Designing a helical minibinder against a Toprim domain protein

The target was a Toprim domain-containing protein from the TACK group of archaea, possibly just one domain of the full protein.

Target sequence: MKISRKVLERRLEIEEILKTLDENVDLIIVEGKRDREVLMKLGCKSQIIAIGEMHKPLFEIVEEIKEKCRGFRVVVLMDFDEEGEKLNKKIEMLLEGYGLTIEKTLKNKLRKAMFEEDRRRIEELSGILEEEF

Starting binder, 83 residues: SQEELNKELVTSLRIAILLGKLQIADGEKEMDEATMKAIMKHFKKRAKKVDSDLAKKVEAALEKLEGSNDMDLLVKEFTKALQ

This is the structural model for those sequences.
């Protein structure tokens, strides 16, 4: 199947957003292991923490990040569905309460670009890795 | 130092209060048991290391919260400890 110019441009936009995000943060927080794996395959080199892998309540996770990642610039990339957005905001507010810098502009650009591809979860970006090229 | 430990205790209390308030705003009345247990364990450990009026108030709050998952009670008692 031939990829339309619009679809190709959208996928390149997502890759560029991820590259810029990776260059501008020290830590990426995602929901699950598969989200981390997809971001790594897409070339992200920043430290990536998957909440679901920690097997700890959110309070402990935030405390651990505050202790180990002082001064870090952080982006929080939960699923972009209703429940994921609530969790995302909660994590961002708690980390900001500890004084960490939270990147939000590039996250919002990523959300918009993913919505145009009808995608809500970071792990769904695996479609960019498919042989459709 | 005792001053630094007390300052960390204040900050942790404010974050626990914020978590409680955010969950109340989402329409939840109870903290999940794992999170409540983590909060109790965390503050028991930190308060033990600090010799201050705040640490004593935190210990008193923890006694009132023992066995409870009530987010309103958590927010109330931790807020009182900071006053």
């Amino acid at each position: 199947m031939k990829i339309s110019r619009k679809v190709l441009e959208r996928r390149l936009e997502i890759e560029e957003i991820l590259k810029t995000l990776d260059e501008n943060v020290d830590l990426i927080i995602v929901e699950g292991k598969r989200d981390r794996e997809v971001l790594m395959k897409l070339g992200c080199k920043s430290q990536i923490i998957a909440i679901g892998e920690m097997h700890k309540p959110l309070f402990e996770i935030v405390e651990e990040i505050k202790e180990k990642c002082r001064g870090f610039r952080v982006v929080v990339l939960m699923d972009f569905d209703e429940e994921g957005e609530k969790l995302n905001k909660k994590i961002e507010m708690l980390l900001e309460g500890y004084g960490l810098t939270i990147e939000k502009t590039l996250k919002n650009k990523l959300r918009k670009a993913m919505f145009e591809e009808d995608r809500r979860r970071i792990e769904e970006l695996s479609g960019i890795l498919e042989e459709e090229f | 130092s005792q001053e630094e430990l007390n300052k960390e205790l204040v900050t942790s209390l404010r974050i626990a209060i914020l978590l409680g308030k955010l969950q109340i705003a989402d329409g939840e009345k109870e903290m999940d048991e794992a999170t409540m247990k983590a909060i109790m364990k965390h503050f028991k450990k930190r308060a033990k290391k600090v010799d201050s009026d705040l640490a004593k108030k935190v210990e008193a709050a923890l006694e009132k919260l023992e066995g409870s998952n009530d987010m309103d009670l958590l927010v109330k008692e931790f807020t009182k400890a900071l006053q």

The site was mostly helical, with a hydrophobic patch formed by the target's Phe59, Met93, Leu94, Gly97 and Tyr98. Around it lay Pro57, the acidic Glu60, Glu63 and Glu67, and the basic Lys66, Arg70 and Lys90. The binder's first helix ran across the patch, while its second faced Phe59 and the glutamates.

All structures and binding changes described here were computed, not observed in an experiment. Each round altered the best design so far, the incumbent, and was judged against it.

1. A16R/Q23R was predicted to be very harmful. In the binder's first helix, Ala16 had only grazed the target's Phe59, and Gln23 its Lys90. The variant could not be placed reliably, so any reason is an inference, but one arginine would have crowded a hydrophobic ring and the other brought positive charge toward a lysine.

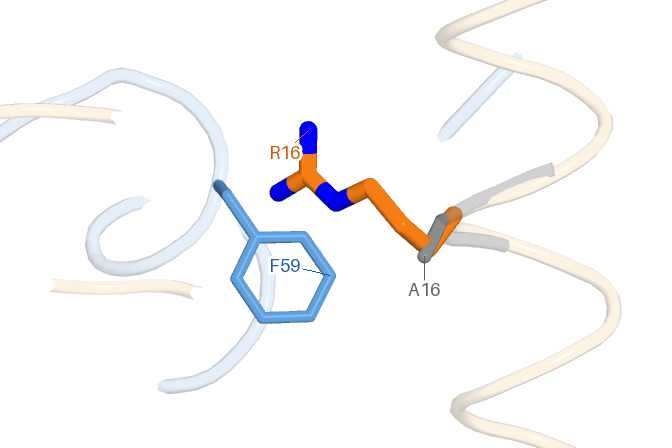
A16R near the target's Phe59, with the variant laid onto the earlier pose; the old side chain is gray, the new one orange and the target's residues blue. Dashes in these pictures mark polar contacts in a single prediction; only those that persist from model to model count as bonds in the text.

2. With I15L/T35W, predicted binding was greatly reduced. The binder's Ile15 had rested on the target's Leu94, Gly97 and Tyr98, while Thr35 in the second helix had skimmed Pro57 and Phe59. No dependable binding mode emerged. Leucine branches farther from the backbone than isoleucine and tryptophan far outsizes threonine, so either could have spoiled the fit.

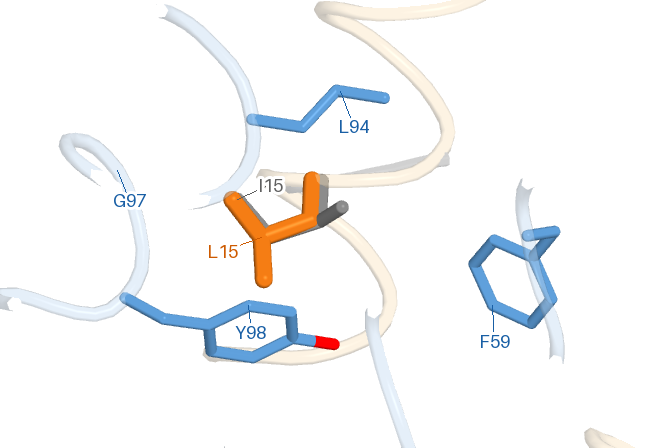
I15L laid onto the earlier pose, with the target's Phe59, Leu94, Gly97 and Tyr98.

3. The modelled interface deteriorated sharply with I39F/H42N. Both binder residues had lain against the target's Phe59, with His42 also reaching Glu63. The variant's position was uncertain; phenylalanine may have been too bulky, or the small, polar asparagine may have left the target's ring poorly covered.

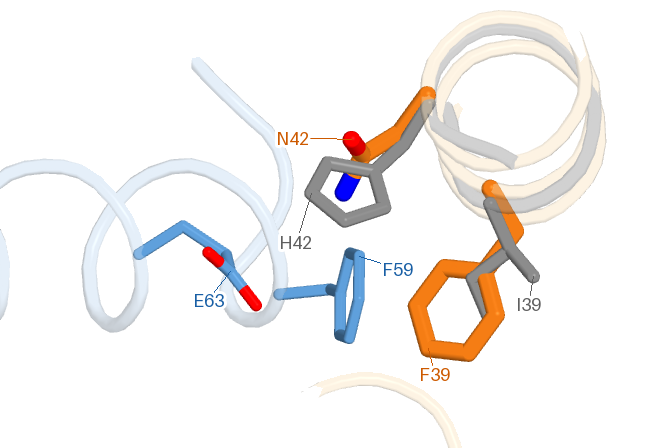
I39F/H42N laid onto the earlier pose, with the target's Phe59 and Glu63.

4. L22Y/I39A greatly reduced predicted binding. The binder's Leu22 had leaned on the target's Lys90 and Met93, and Ile39 on Phe59. The model offered no trustworthy complex. Alanine would have removed most of a hydrophobic contact, while tyrosine needed room for a rigid ring where a leucine had fitted.

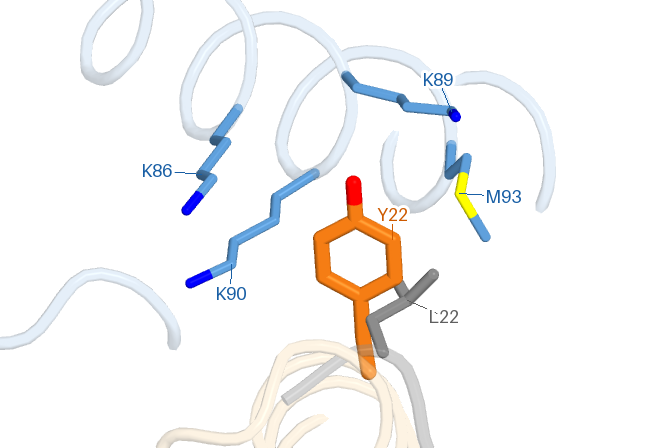
L22Y beside the target's Lys86, Lys89, Lys90 and Met93.

5. L22F/F43L was predicted to do substantial harm. It put another ring at binder position 22, by the target's Lys90 and Met93, and removed the ring with which the binder's Phe43 had met Phe59. The docking was again unreliable. Aromatic pairs can bury a broad surface, which leucine may not have matched at position 43.

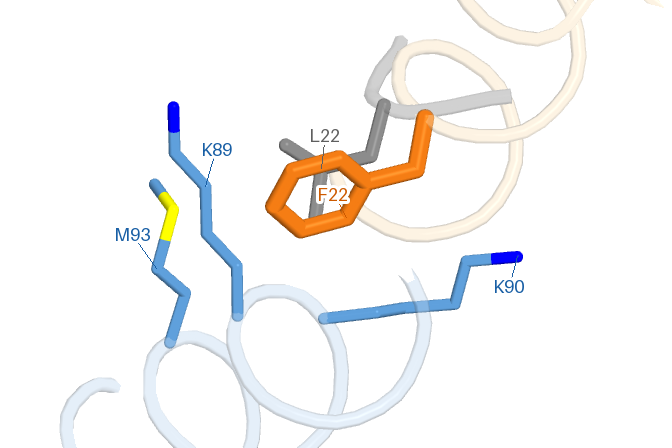
L22F beside the target's Lys89, Lys90 and Met93.

6. Predicted binding fell steeply with A38L/F43L. The binder's Ala38 had sat against the target's Pro57 and Glu60, where a leucine could have held the second helix away, and the aromatic contact with Phe59 was again given up. With no convincing placement to inspect, the two effects could not be separated.

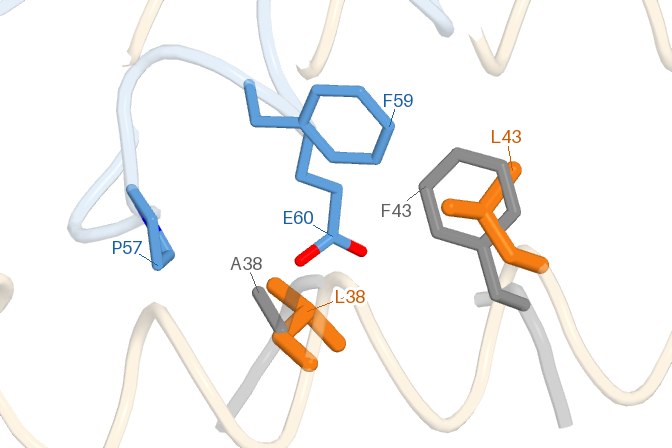
A38L/F43L with the target's Pro57, Phe59 and Glu60.

7. S12D/A34G was predicted to be harmful. The binder's Ser12 had hydrogen-bonded to the target's Glu63, and Ala34 had brushed Pro57. The resulting geometry was uncertain, but aspartate would have replaced a hydrogen-bond donor with a negative charge beside a glutamate. Glycine also tends to loosen a helix.

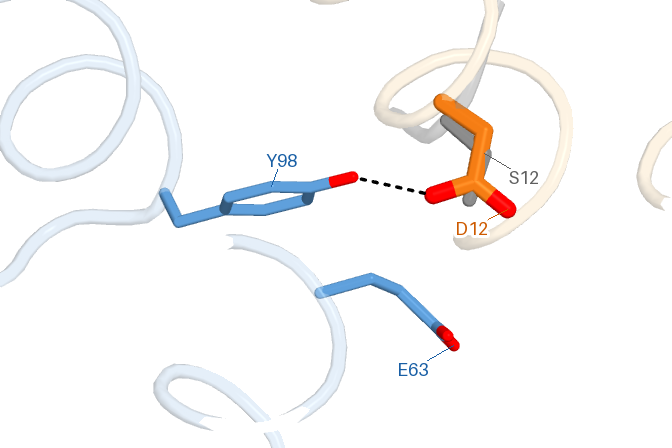
S12D near the target's Glu63 and Tyr98.

8. Under A38S/F43N, the modelled interface deteriorated. The binder's Ser38 kept the contact with the target's Pro57 but not Glu60, and Asn43 found no lasting partner where phenylalanine had met Phe59. The binder's Ile15 now touched Phe59, while Ser12 lost its hydrogen bond to Glu63. Shedding hydrophobic cover from the target's ring plausibly contributed.

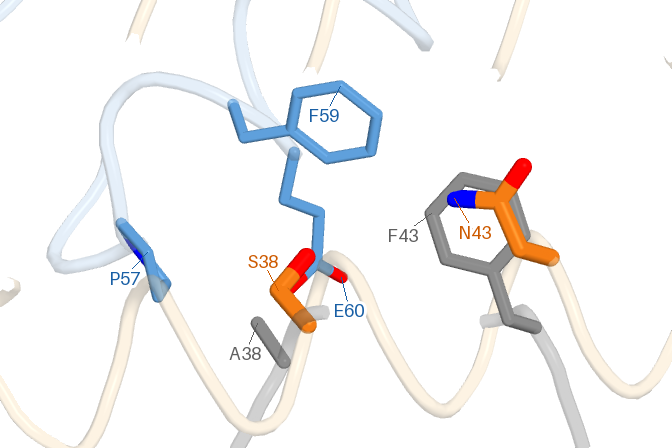
A38S/F43N with the target's Pro57, Phe59 and Glu60.

9. I15V/A34S improved predicted binding and became the incumbent. The binder's Val15 kept isoleucine's contacts with the target's Leu94, Gly97 and Tyr98, and Ser34, like alanine, hardly reached Pro57. The binder's Ala38 actually lost its contact with Pro57, so the contacts did not explain the gain. Valine retains branching next to the backbone with less bulk, which may have suited the surface over Gly97, but neither replacement was tested alone.

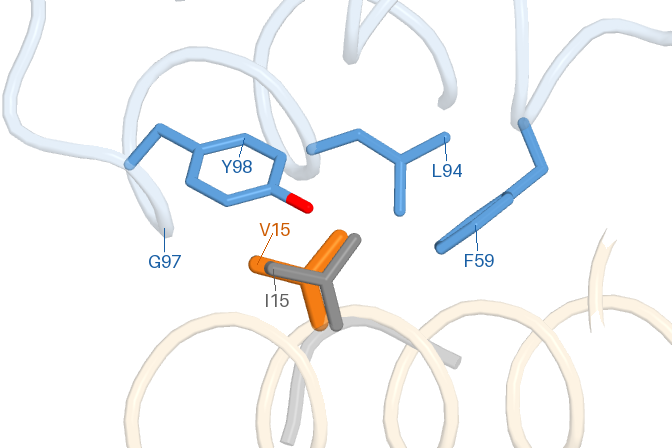
I15V with the target's Phe59, Leu94, Gly97 and Tyr98.

10. D26T/F43L was predicted to be very harmful. The binder's Asp26 had formed a salt bridge with the target's Lys90, which neutral threonine could not reproduce, and Phe43 had adjoined Phe59. The complex could not be modelled with confidence. F43L had now accompanied different partners in several large losses, which cast suspicion on it without isolating it.

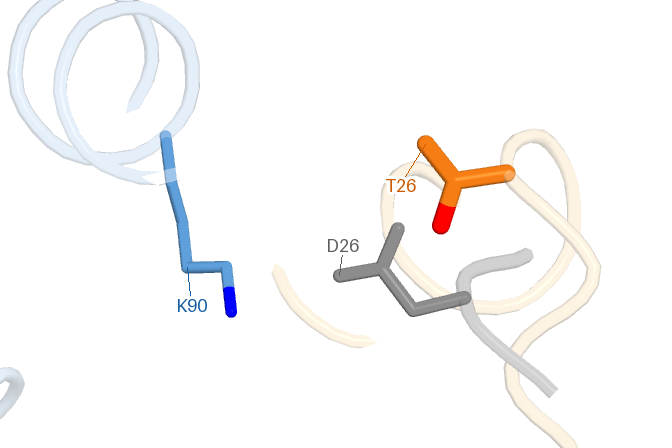
D26T beside the target's Lys90.

11. With A16F/L19F, predicted binding was reduced. The binder's Phe16 made real contact with the target's Phe59, which alanine had only grazed, and Phe19 added Leu58 to leucine's contacts with Phe59 and Leu94. The binder's Gln23 gained a hydrogen bond to Lys90, but Ile39 came away from Phe59. The new rings together may have crowded out the second helix, so added contacts did not make a better design.

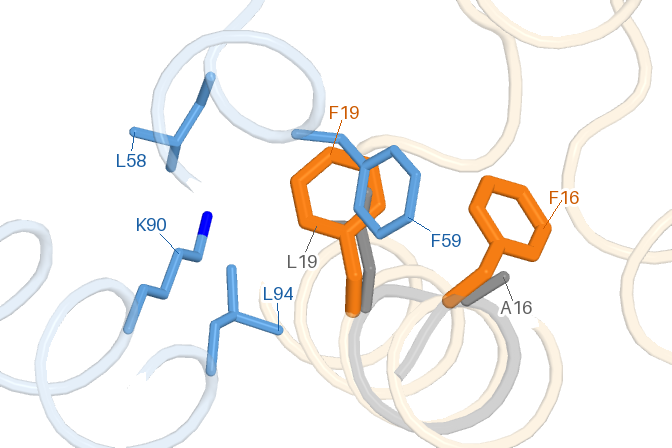
A16F/L19F with the target's Leu58, Phe59, Lys90 and Leu94.

12. The modelled interface deteriorated badly with E8R/L18M. The binder's Glu8 had formed a salt bridge with the target's Arg70, whereas Arg8 faced like charges on both Lys66 and Arg70. At binder position 18, methionine held the target's Met93 but lost leucine's contact with Leu94. The binder's Val15 also left Gly97, although Ala38 regained Pro57. Repulsion and looser packing were both plausible causes.

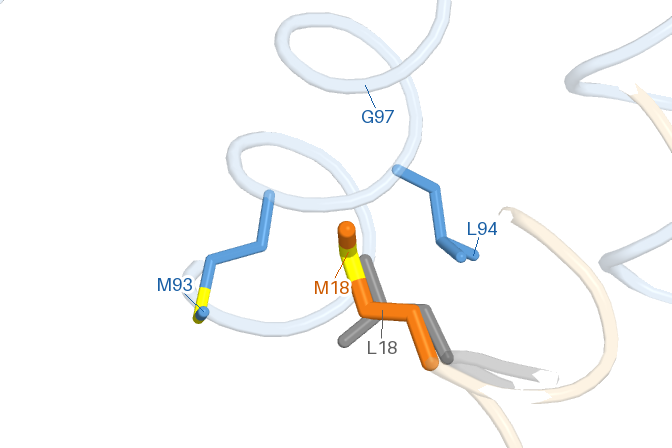
L18M with the target's Met93, Leu94 and Gly97.

13. L19F/H42I greatly improved predicted binding and was carried forward, along with I15V/A34S, as the new incumbent. The binder's Phe19 lay on the target's Phe59 and Leu94, as leucine had. Ile42 kept histidine's contacts with Phe59 and Glu63 and also reached Glu60. The binder's Ala16 settled against Phe59, and Gln23 hydrogen-bonded to Lys90.

A larger ring from the first helix and a nonpolar side chain from the second probably enclosed the target's Phe59 more snugly. L19F had also been part of the loss in round 11, so its effect may have depended on a small neighbour at position 16, or H42I may have supplied most of the gain.

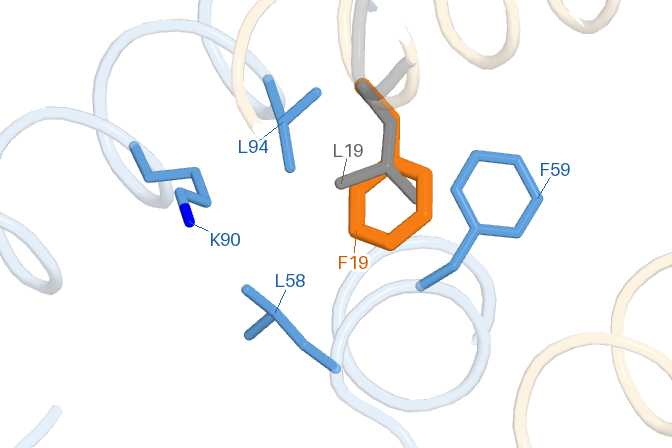
L19F with the target's Leu58, Phe59, Lys90 and Leu94.

14. L18Y/D26R was predicted to be strongly harmful. The binder's Tyr18 touched the target's Met93 but no longer Leu94, and Arg26 turned the salt bridge with Lys90 into a meeting of like charges. The binder's Val15 lost Leu94 and Leu22 lost Lys90, suggesting that the first helix sat less closely along the patch.

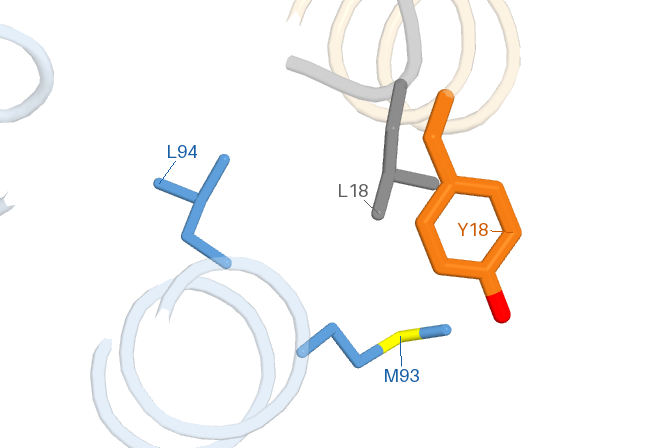
L18Y with the target's Met93 and Leu94.

15. Predicted binding dropped sharply with S12V/I39Y. In the incumbent, the binder's Ser12 had only skirted the target's Phe59, Glu63 and Tyr98; valine now rested on Tyr98. The binder's Tyr39 kept the contact with Phe59, and Lys41 gained a salt bridge with Glu60. These contacts did not account for the loss, though a ring at position 39 had also featured in round 3 and may have fitted poorly.

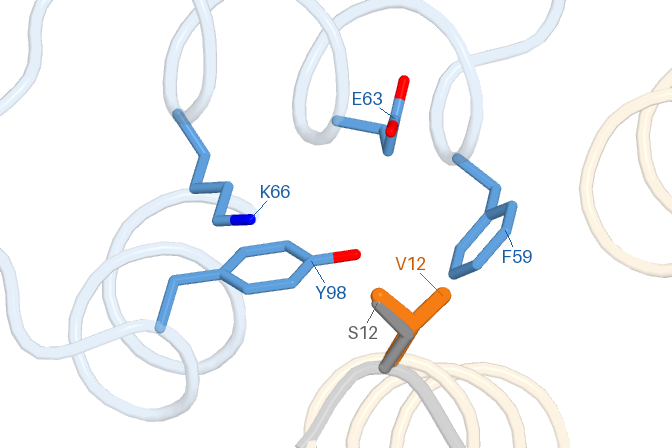
S12V with the target's Phe59, Glu63, Lys66 and Tyr98.

16. D26W/R46F caused a large deterioration in the modelled interface. The binder's Trp26 lay against the target's Lys86 instead of pairing with Lys90, which the binder's Glu28 took over. Arg46 had bridged to the target's Glu63 and Glu67 despite the nearby Lys66, but phenylalanine made no stable contact there. The binder's Ala38 and Ile42 both lost Glu60. Aromatic bulk was apparently a poor exchange for complementary charge at the rim.

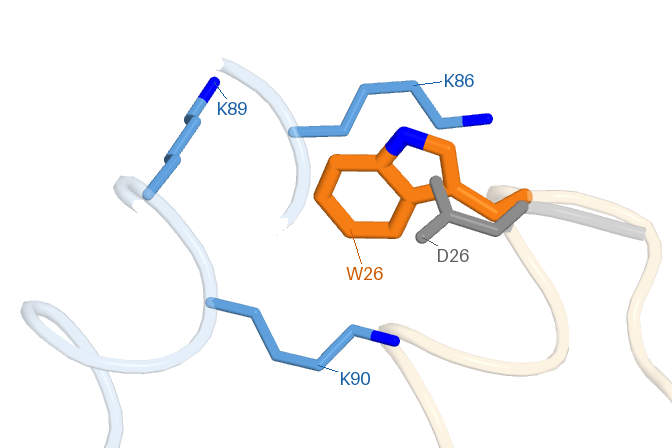
D26W with the target's Lys86, Lys89 and Lys90.

17. With L18E/D26E, predicted binding was much reduced. The binder's Glu26 preserved the salt bridge with the target's Lys90, while Glu18 kept Met93 but lost Leu94. The binder's Phe19 gained Met93 and Leu22 gained Lys89, as Ala38 lost Glu60. Since the salt bridge survived, a carboxylate on the hydrophobic patch seemed the likelier cost, though the longer acid at position 26 could also have shifted the helix.

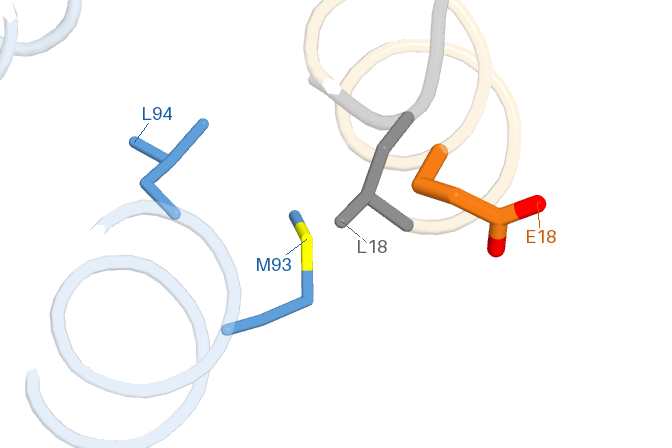
L18E with the target's Met93 and Leu94.

18. L18Y/S34F was predicted to be very harmful. The binder's Tyr18 made no persistent contact, giving up the target's Met93 and Leu94. Phe34 reached the target's Pro57, which serine had scarcely touched, but the binder's Ala38 lost Glu60. Every replacement tried at position 18 had lost Leu94, suggesting that leucine's compact, nonpolar shape mattered there.

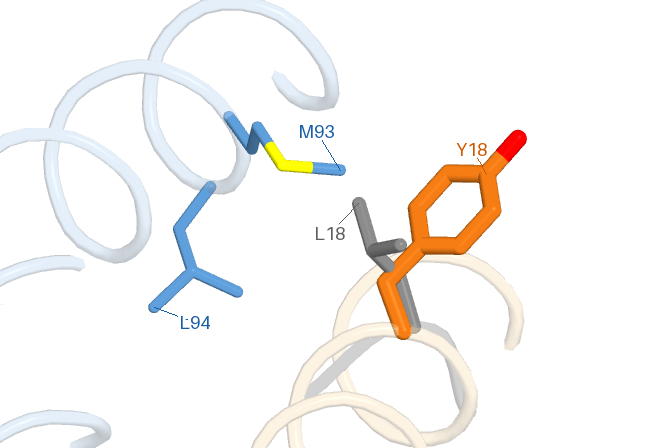
L18Y with the target's Met93 and Leu94.

The best design overall came from round 13 and carried I15V/L19F/A34S/H42I. Its predicted binding was greatly improved over the start, and its interface was modelled with confidence.

Final sequence: SQEELNKELVTSLRVAILFGKLQIADGEKEMDESTMKAIMKIFKKRAKKVDSDLAKKVEAALEKLEGSNDMDLLVKEFTKALQ

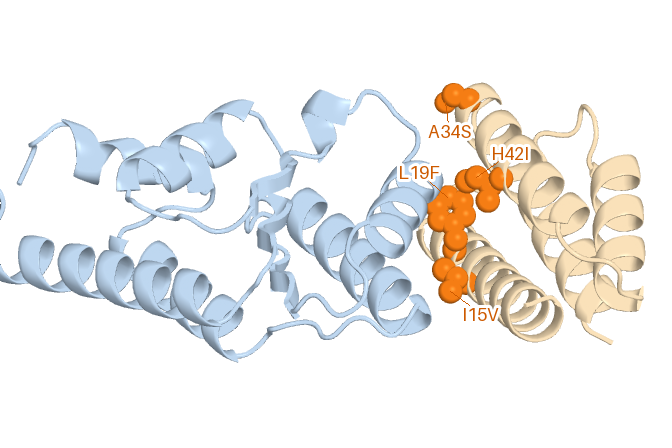
The whole final complex, with the target pale blue, the binder pale orange and the side chains that differ from the start as orange spheres.

Because replacements always came in pairs, preferences at single positions remain inferences. The predictions favored a close hydrophobic enclosure of the target's Phe59, built from a small binder residue at 16, phenylalanines at 19 and 43, and isoleucines at 39 and 42. Along the target's Met93, Leu94, Gly97 and Tyr98, they favored compact side chains: the binder's Val15, Leu18 and Leu22, with Thr11 beside Tyr98. A small Ala38 suited the approach to the target's Pro57 and Glu60.

At the rim, the predictions favored complementary polar partners: the binder's Glu8 for the target's Arg70, Gln23 and Asp26 for Lys90, and Arg46 for Glu63 and Glu67. They disfavored designs that brought like charges together, put a charge on the hydrophobic patch, removed the ring at binder position 43, or added rings at 16, 18, 22 or 39.